The target is a DUF4286 family protein from Sphingobacteriaceae. Its binding site spans beta strands, a neighbouring helical surface and the loops around them, and the binder is an 88-residue miniprotein.

Target sequence: MLLYNVTVIVNEAIEDAWLAWIKNEHIPEVMSAGAFVSQRLLKVLNSPNEGVTYCLQYIADSQNAINHYSLTFEQEHLAQHYQNFGQGVALFNTLMEFIDHQ

Starting binder: MKIEAIGSGKLFEAAIRAMAQQLGMFSPENVEEAVEELRKLEGDEAEASVTLEPLDEDKGKFRVSATVKNEKVRKTMASAMKKLLKPQ

Here is the predicted structure of the unmutated complex.
Amino acid sequence: MLLYNVTVIVNEAIEDAWLAWIKNEHIPEVMSAGAFVSQRLLKVLNSPNEGVTYCLQYIADSQNAINHYSLTFEQEHLAQHYQNFGQGVALFNTLMEFIDHQ
Amino acid sequence: MKIEAIGSGKLFEAAIRAMAQQLGMFSPENVEEAVEELRKLEGDEAEASVTLEPLDEDKGKFRVSATVKNEKVRKTMASAMKKLLKPQ
């Protein structure tokens, strides 16, 4: 199983608006693309960094699902953050594999 | 791995620090040097997408690709990424 993680740093001034958009519009759209079997939205606690940090975690069953998502939807979906919130967001993504979990 | 930010170099700094803290991929010294370079960007100059691709098993080489709006931003981002990716 694979974890597609998007870490988003948001400006405090737009945090509430970003959260409403992420929960009600963005996450449903990402899930509707069909690549992911589950998702989690996490707030990073005690971050010493400027802004407020969140993790959008999407779980996929296969590398093929991730490859299709990356070719078809990923750029558009990542772009939506800055298209809607401009100077208020930064993000990075990583792809990880579950090696051991209980 | 892709890092994207629009407008503020401060958010790009935060993204790099968050990445280093969450993933443990970069030395603290390299992170601070990269952040110091990014502080040379003033105001809302940073509209950039930076991709880091590992090139081999030696862990010392990355392809750095960036989409940036001007030469000052490009030069600063390249310098920051070079500092971040120094061998440990």

All structures and binding effects described here are predicted by computation, not measured in a laboratory.

At the start, I6 in the binder's first strand rests on target Y82. The binder's first helix covers target F92 with A18, M19 and Q22, and reaches target T94 with L23. Each mutant is compared with the parent sequence, meaning the best binder so far.

## Mutant 1

Problem: Binder L11 packs against target G88 and V89, and binder D44 against target Q87. What follows from L to Y at position 11 with D to N at position 44?

Solution: The pair is predicted to be harmless but no better, so the parent sequence stays. Y11 keeps target G88, loses V89 and hydrogen-bonds to N11, while binder N44 has no lasting contact. Gains and losses may cancel.

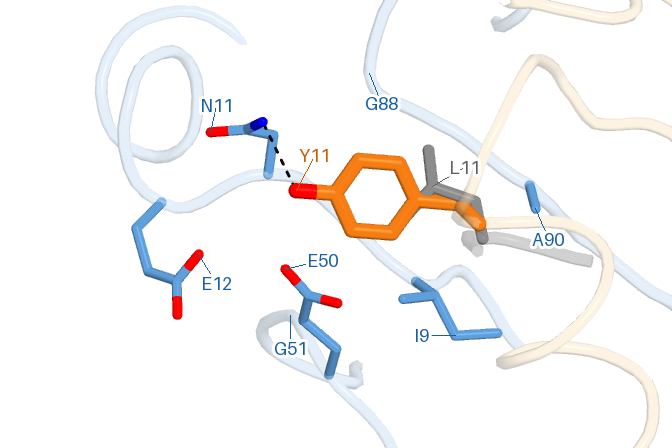
L to Y at position 11 near target N11 and G88, with the old side chain gray, the new one orange and target residues blue. Here and below, any dashes link polar atoms that lie close in one sampled model; the text follows the consensus of the predictions, so the two can differ.

## Mutant 2

Problem: In the binder's first helix, M19 lies against target F92. How does M to F at position 19 fare?

Solution: It is predicted to be harmful and is dropped. No reliable bound arrangement emerges; perhaps a rigid ring cannot fit where flexible methionine does.

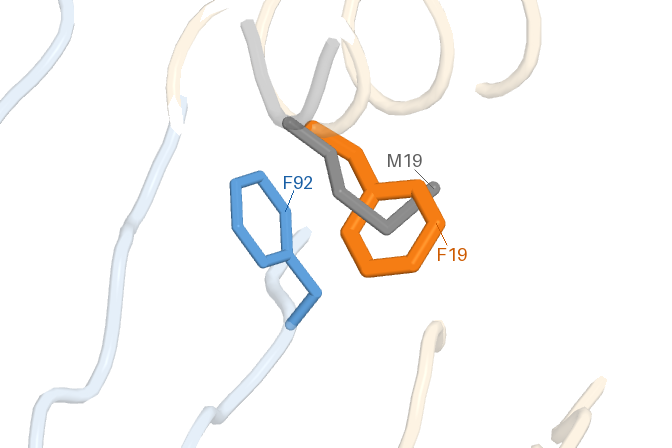
M to F at position 19, beside target F92.

## Mutant 3

Problem: Binder I3, in the first strand, grazes target F92, which binder M19 also contacts. What if I to V at position 3 accompanies M to F at position 19?

Solution: The combination is predicted to be harmful, and the binder's placement is uncertain. F19 was unfavorable alone, so the valine's own effect is unknown.

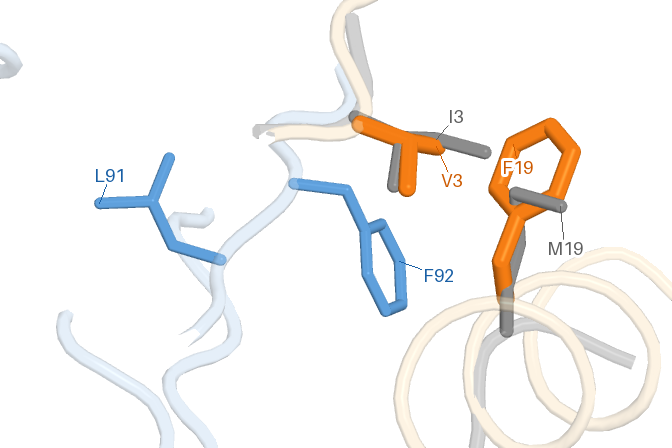
I to V at position 3 and M to F at position 19, with target L91 and F92.

## Mutant 4

Problem: Binder L11 sits on target G88 and V89. What does L to F at position 11 do?

Solution: The prediction is neutral, and leucine stays. The ring spreads over target I9, N11, G88, V89 and A90, yet the broader contact brings no advantage, suggesting that leucine already suffices.

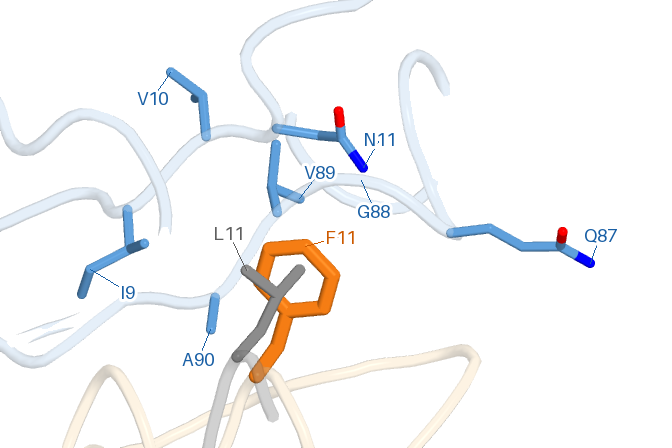
L to F at position 11, among target I9, N11, G88, V89 and A90.

## Mutant 5

Problem: E4, in the binder's first strand, only brushes target L78 and L91. What comes of E to N at position 4?

Solution: This mutation is predicted to be helpful and enters the parent sequence. N4 hydrogen-bonds to target Q75 and N93, packs against L78, and pairs its backbone with that of N93. The shorter, neutral amide probably lets the two strands join, outweighing a lost bond between binder Q22 and target T7.

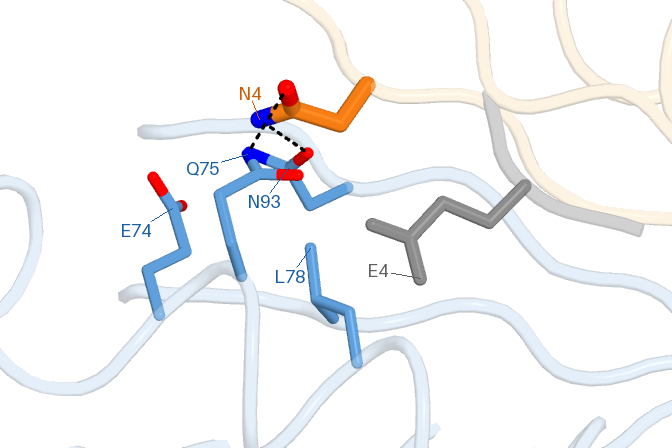
E to N at position 4 near target Q75, L78 and N93, with the old binder laid onto the new pose.

## Mutant 6

Problem: Binder N4 now engages target Q75, L78 and N93. What is the effect of N to G at position 4?

Solution: Glycine is predicted to be harmful, leaving no dependable model of the complex. It could still form backbone bonds, but it lacks the amide and probably loosens the strand. N4 stays.

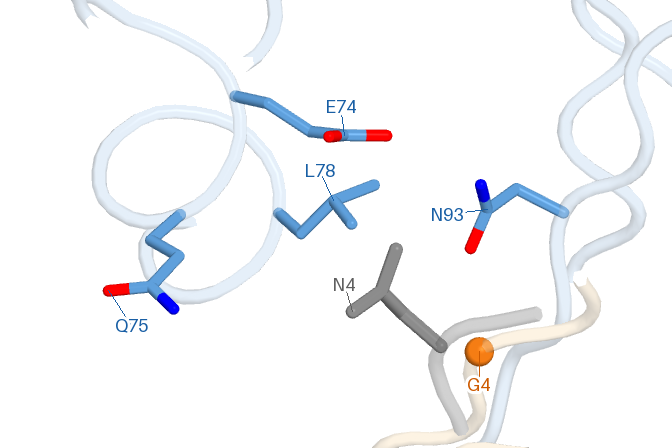
N to G at position 4, with target Q75, L78 and N93.

## Mutant 7

Problem: Binder loop residue S8 lightly touches target Y82 and Q87. How does S to E at position 8 compare?

Solution: Predicted to be harmless, it offers no gain and is not kept. E8 packs against both residues and hydrogen-bonds to target Y82, but that bond may merely replace one with water.

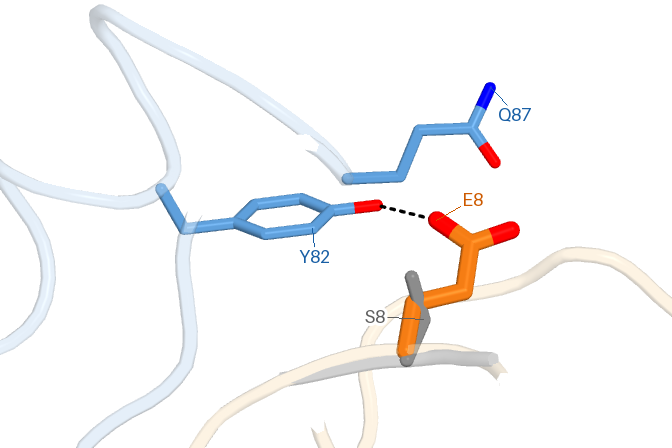
S to E at position 8, near target Y82 and Q87.

## Mutant 8

Problem: Binder I3 now makes glancing contact with target N93. What happens with I to S at position 3?

Solution: The mutation is predicted to be very harmful, and the binder cannot be placed reliably. So faint a contact does not explain this. Isoleucine, branched and hydrophobic, may support the binder's own strand and core.

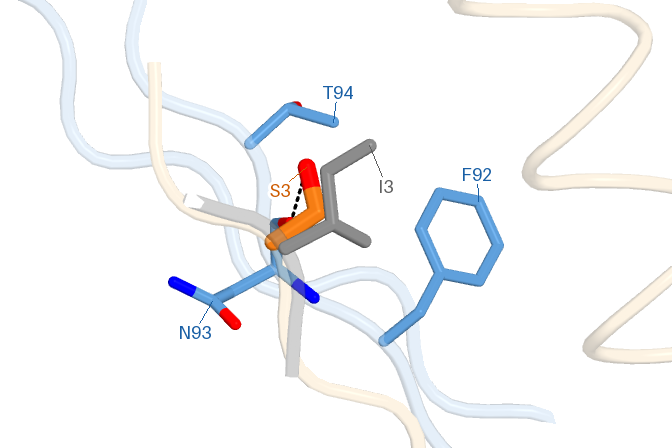
I to S at position 3, alongside target F92, N93 and T94.

## Mutant 9

Problem: G7, in the binder's first strand, skims target V89 and A90. What about G to P at position 7?

Solution: A harmful effect is predicted. P7 makes no stable contact, and the strand pairing slips: binder K2 takes over the backbone of target N93, while binder N4 moves to target L91 and loses Q75. Proline's constrained backbone, lacking an amide hydrogen, probably disrupts the alignment.

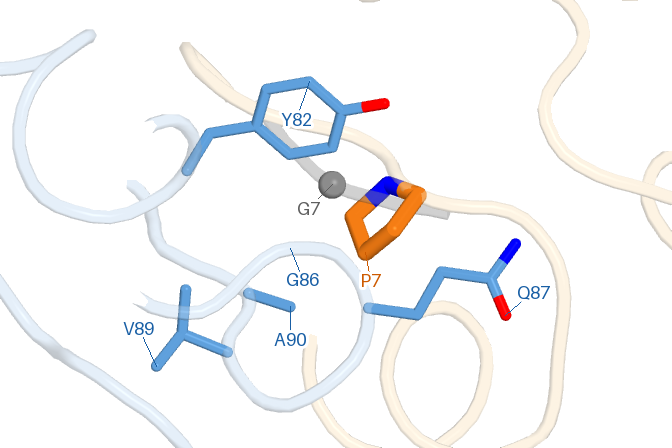
G to P at position 7, near target V89 and A90.

## Mutant 10

Problem: Binder L11 contacts target V10, N11, G88 and V89, while binder Q21 now has no steady partner. What results from L to R at position 11 with Q to N at position 21?

Solution: Together they are predicted to be harmful. R11 forms a salt bridge with target E50, binder K10 loses its contact there, and binder N21 remains unengaged. Arginine may compete with the lysine, though neither mutation is tested alone.

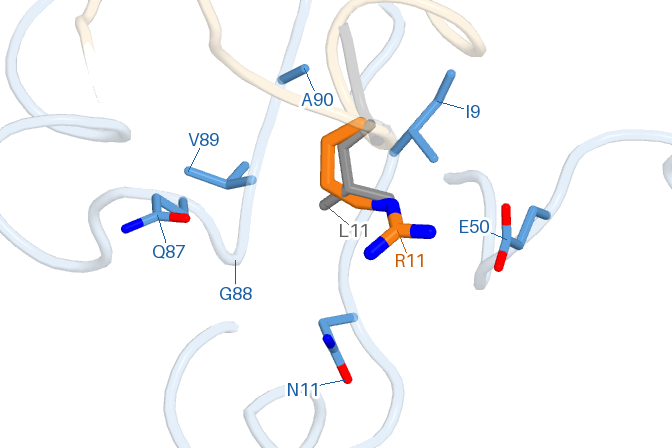
L to R at position 11, with target I9, E50, G88 and V89.

## Mutant 11

Problem: Neither binder A46, in a loop, nor binder T67, in the third strand, consistently touches the target. How do A to E at position 46 and T to D at position 67 fare?

Solution: They are predicted to be helpful, and both join the parent sequence. Neither engages the target, but the backbone of binder E45 gains a hydrogen bond to target Q87. The effect may be indirect, through the loop's position, and cannot be assigned to either mutation.

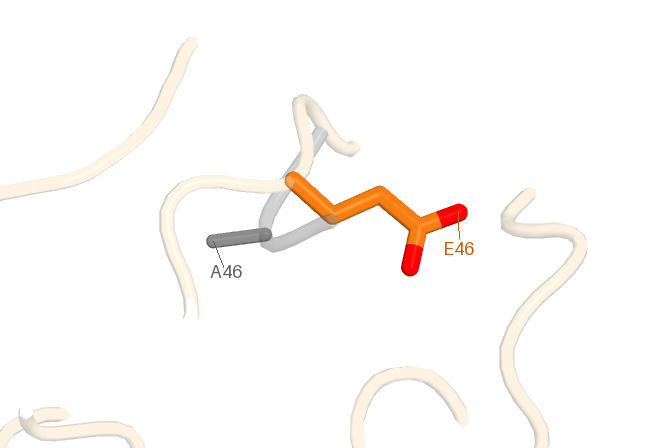
A to E at position 46, with no target residue close enough to draw.

## Mutant 12

Problem: Binder I3 still grazes target N93. What does I to P at position 3 do?

Solution: Proline is predicted to be severely harmful, with no trustworthy bound structure. Like serine, it favors strands less than isoleucine does and may undermine this one.

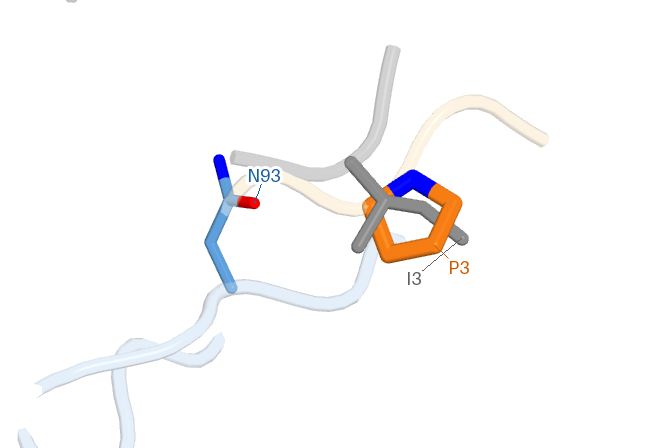
I to P at position 3, beside target N93.

## Mutant 13

Problem: Binder A5 brushes target L91 and F92, and binder A18 rests on that same F92. What follows from A to N at position 5 with A to T at position 18?

Solution: This mutant is predicted to be harmful. Binder N5 stays in marginal contact, while T18 keeps target F92 and hydrogen-bonds to N49. Binder Q22 trades its bond to target T94 for T7, and binder K2 loses target N93. Polar groups may suit the aromatic patch poorly, but either mutation could be responsible.

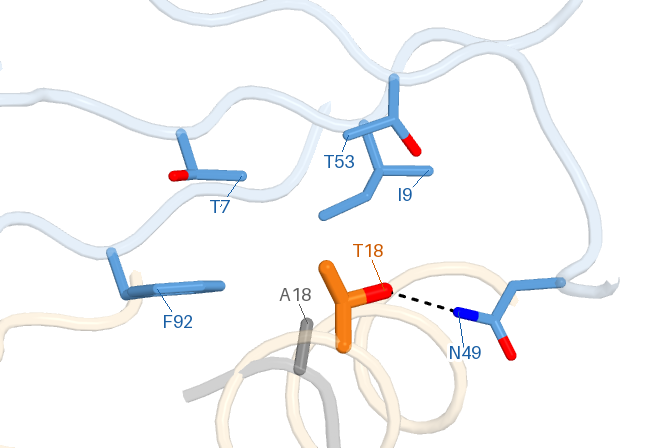
A to T at position 18, near target N49 and F92.

## Mutant 14

Problem: Binder A5, in the first strand, just reaches target L91 and F92. What comes of A to I at position 5?

Solution: Isoleucine is predicted to be helpful and is carried forward. It packs against target F92, and binder L11 gains contact with target E50. A larger, strand-favoring hydrophobic group likely covers the ring better.

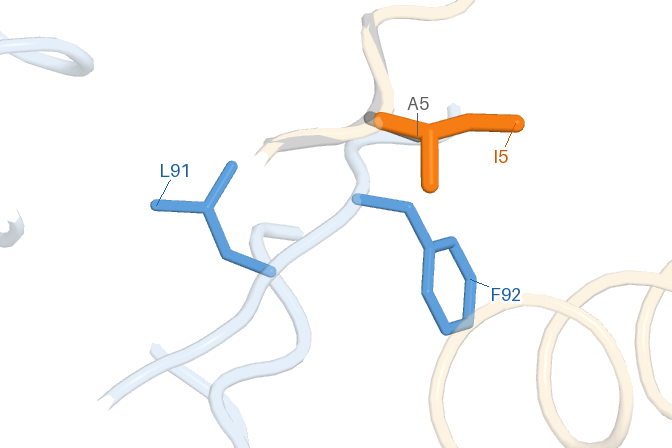
A to I at position 5, with target L91 and F92.

## Mutant 15

Problem: F12, in the binder's first helix, scarcely meets target A90. How does F to L at position 12 compare?

Solution: The swap is predicted to be harmless, leaving the parent sequence unchanged. L12 touches target A90 just as lightly, and binder L11 picks up target N11. Either hydrophobic residue seems adequate.

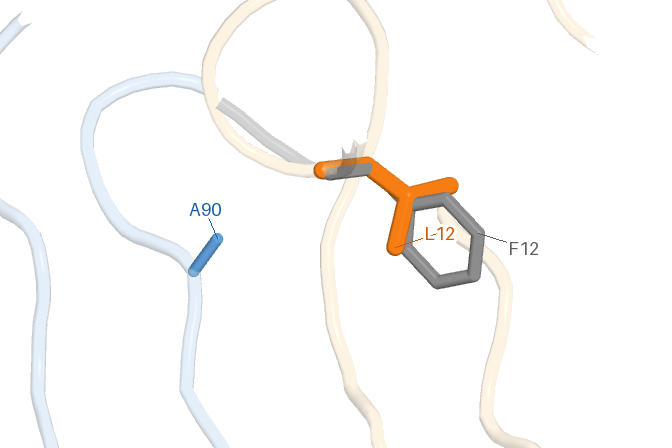
F to L at position 12, beside target A90.

## Mutant 16

Problem: With binder F12 still skimming target A90, what happens with F to Y at position 12?

Solution: A strongly harmful effect is predicted. The contacts match those of the leucine mutant, so they do not explain it. The added hydroxyl may be poorly tolerated in the binder's core.

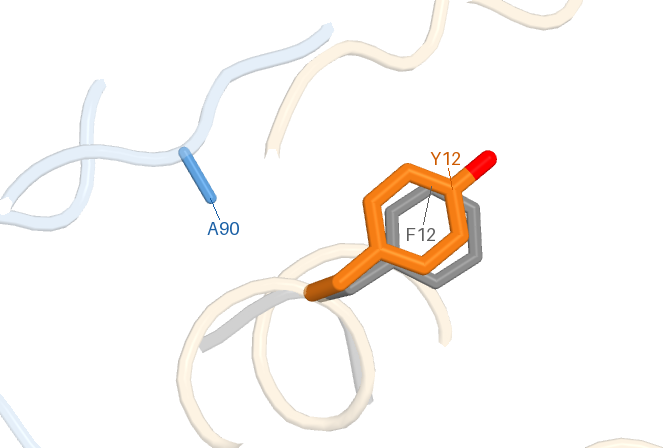
F to Y at position 12, beside target A90.

## Mutant 17

Problem: Binder loop residue E47 lies against target Y82 and makes a backbone hydrogen bond to it. What does E to I at position 47 do?

Solution: It is predicted to be helpful and becomes part of the parent sequence. I47 gives up the bond but packs against target Y82 and Q87. A nonpolar side chain probably suits the tyrosine ring better than a charged one.

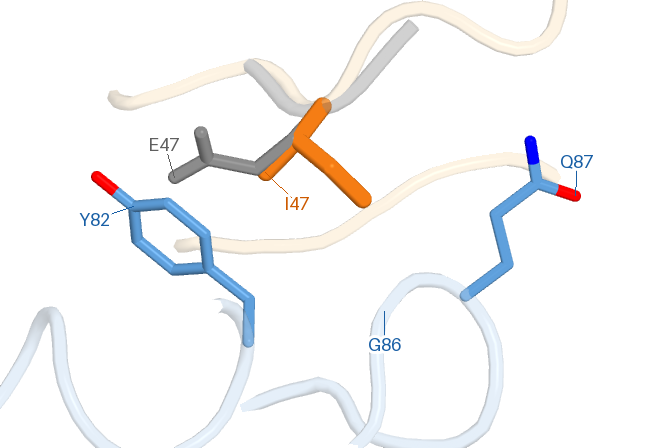
E to I at position 47, with target Y82, G86 and Q87.

## Mutant 18

Problem: Binder K10 leans on target E50. What is the effect of K to Y at position 10?

Solution: Little change is predicted, and lysine stays. Y10 keeps target E50 and hydrogen-bonds to N11, but binder L11 loses its E50 contact, possibly an even trade.

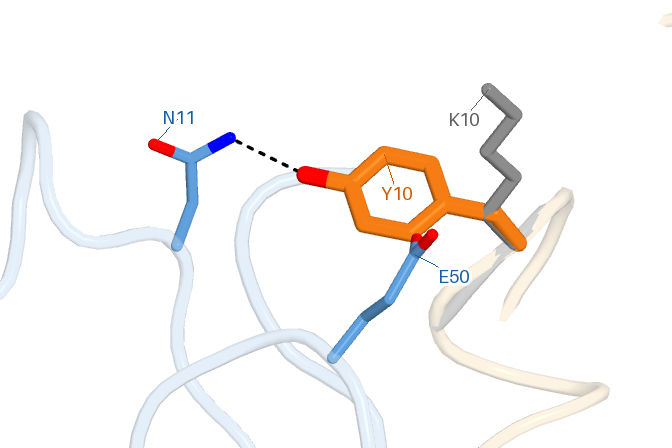
K to Y at position 10, near target N11 and E50.

## Mutant 19

Problem: Binder K2, just before the first strand, makes a backbone hydrogen bond to target N93. What about K to R at position 2?

Solution: Arginine is predicted to be harmless but is not adopted. The bond persists, presumably because it depends little on the side chain.

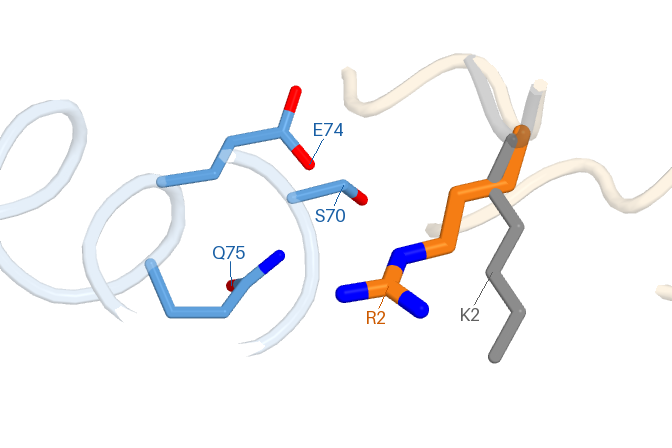
K to R at position 2, near target S70, E74 and Q75.

## The resulting design

The best design is mutant 17, which carries N4, I5, E46, I47 and D67 and is predicted to be far better than the start.

Final binder: MKINIIGSGKLFEAAIRAMAQQLGMFSPENVEEAVEELRKLEGDEEIASVTLEPLDEDKGKFRVSADVKNEKVRKTMASAMKKLLKPQ

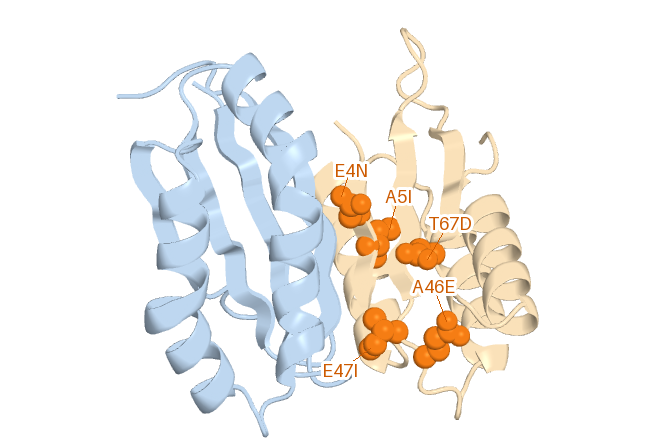
The final complex, with the target pale blue, the binder pale orange and side chains that differ from the start as orange spheres.

The predictions favor a binder strand that pairs with the backbone of target L91 and N93, through binder I6 and N4, with the asparagine's amide also bonding to the target. They favor hydrophobic cover for target F92 from binder I5, A18 and M19, with binder Q22 and L23 meeting target T94. Target Y82 suits nonpolar partners, here binder I6 and I47, and leucine suffices at binder position 11. Binder E46 and D67 are favored as a pair.

The predictions also favor keeping binder I3 and a nonpolar residue at position 12, although both hardly touch the target. They disfavor proline in the first strand, serine at position 3, glycine at 4, tyrosine at 12 and phenylalanine at 19. Extra hydrogen bonds or salt bridges from positions 8, 10 and 11 bring no predicted gain in the mutants tried.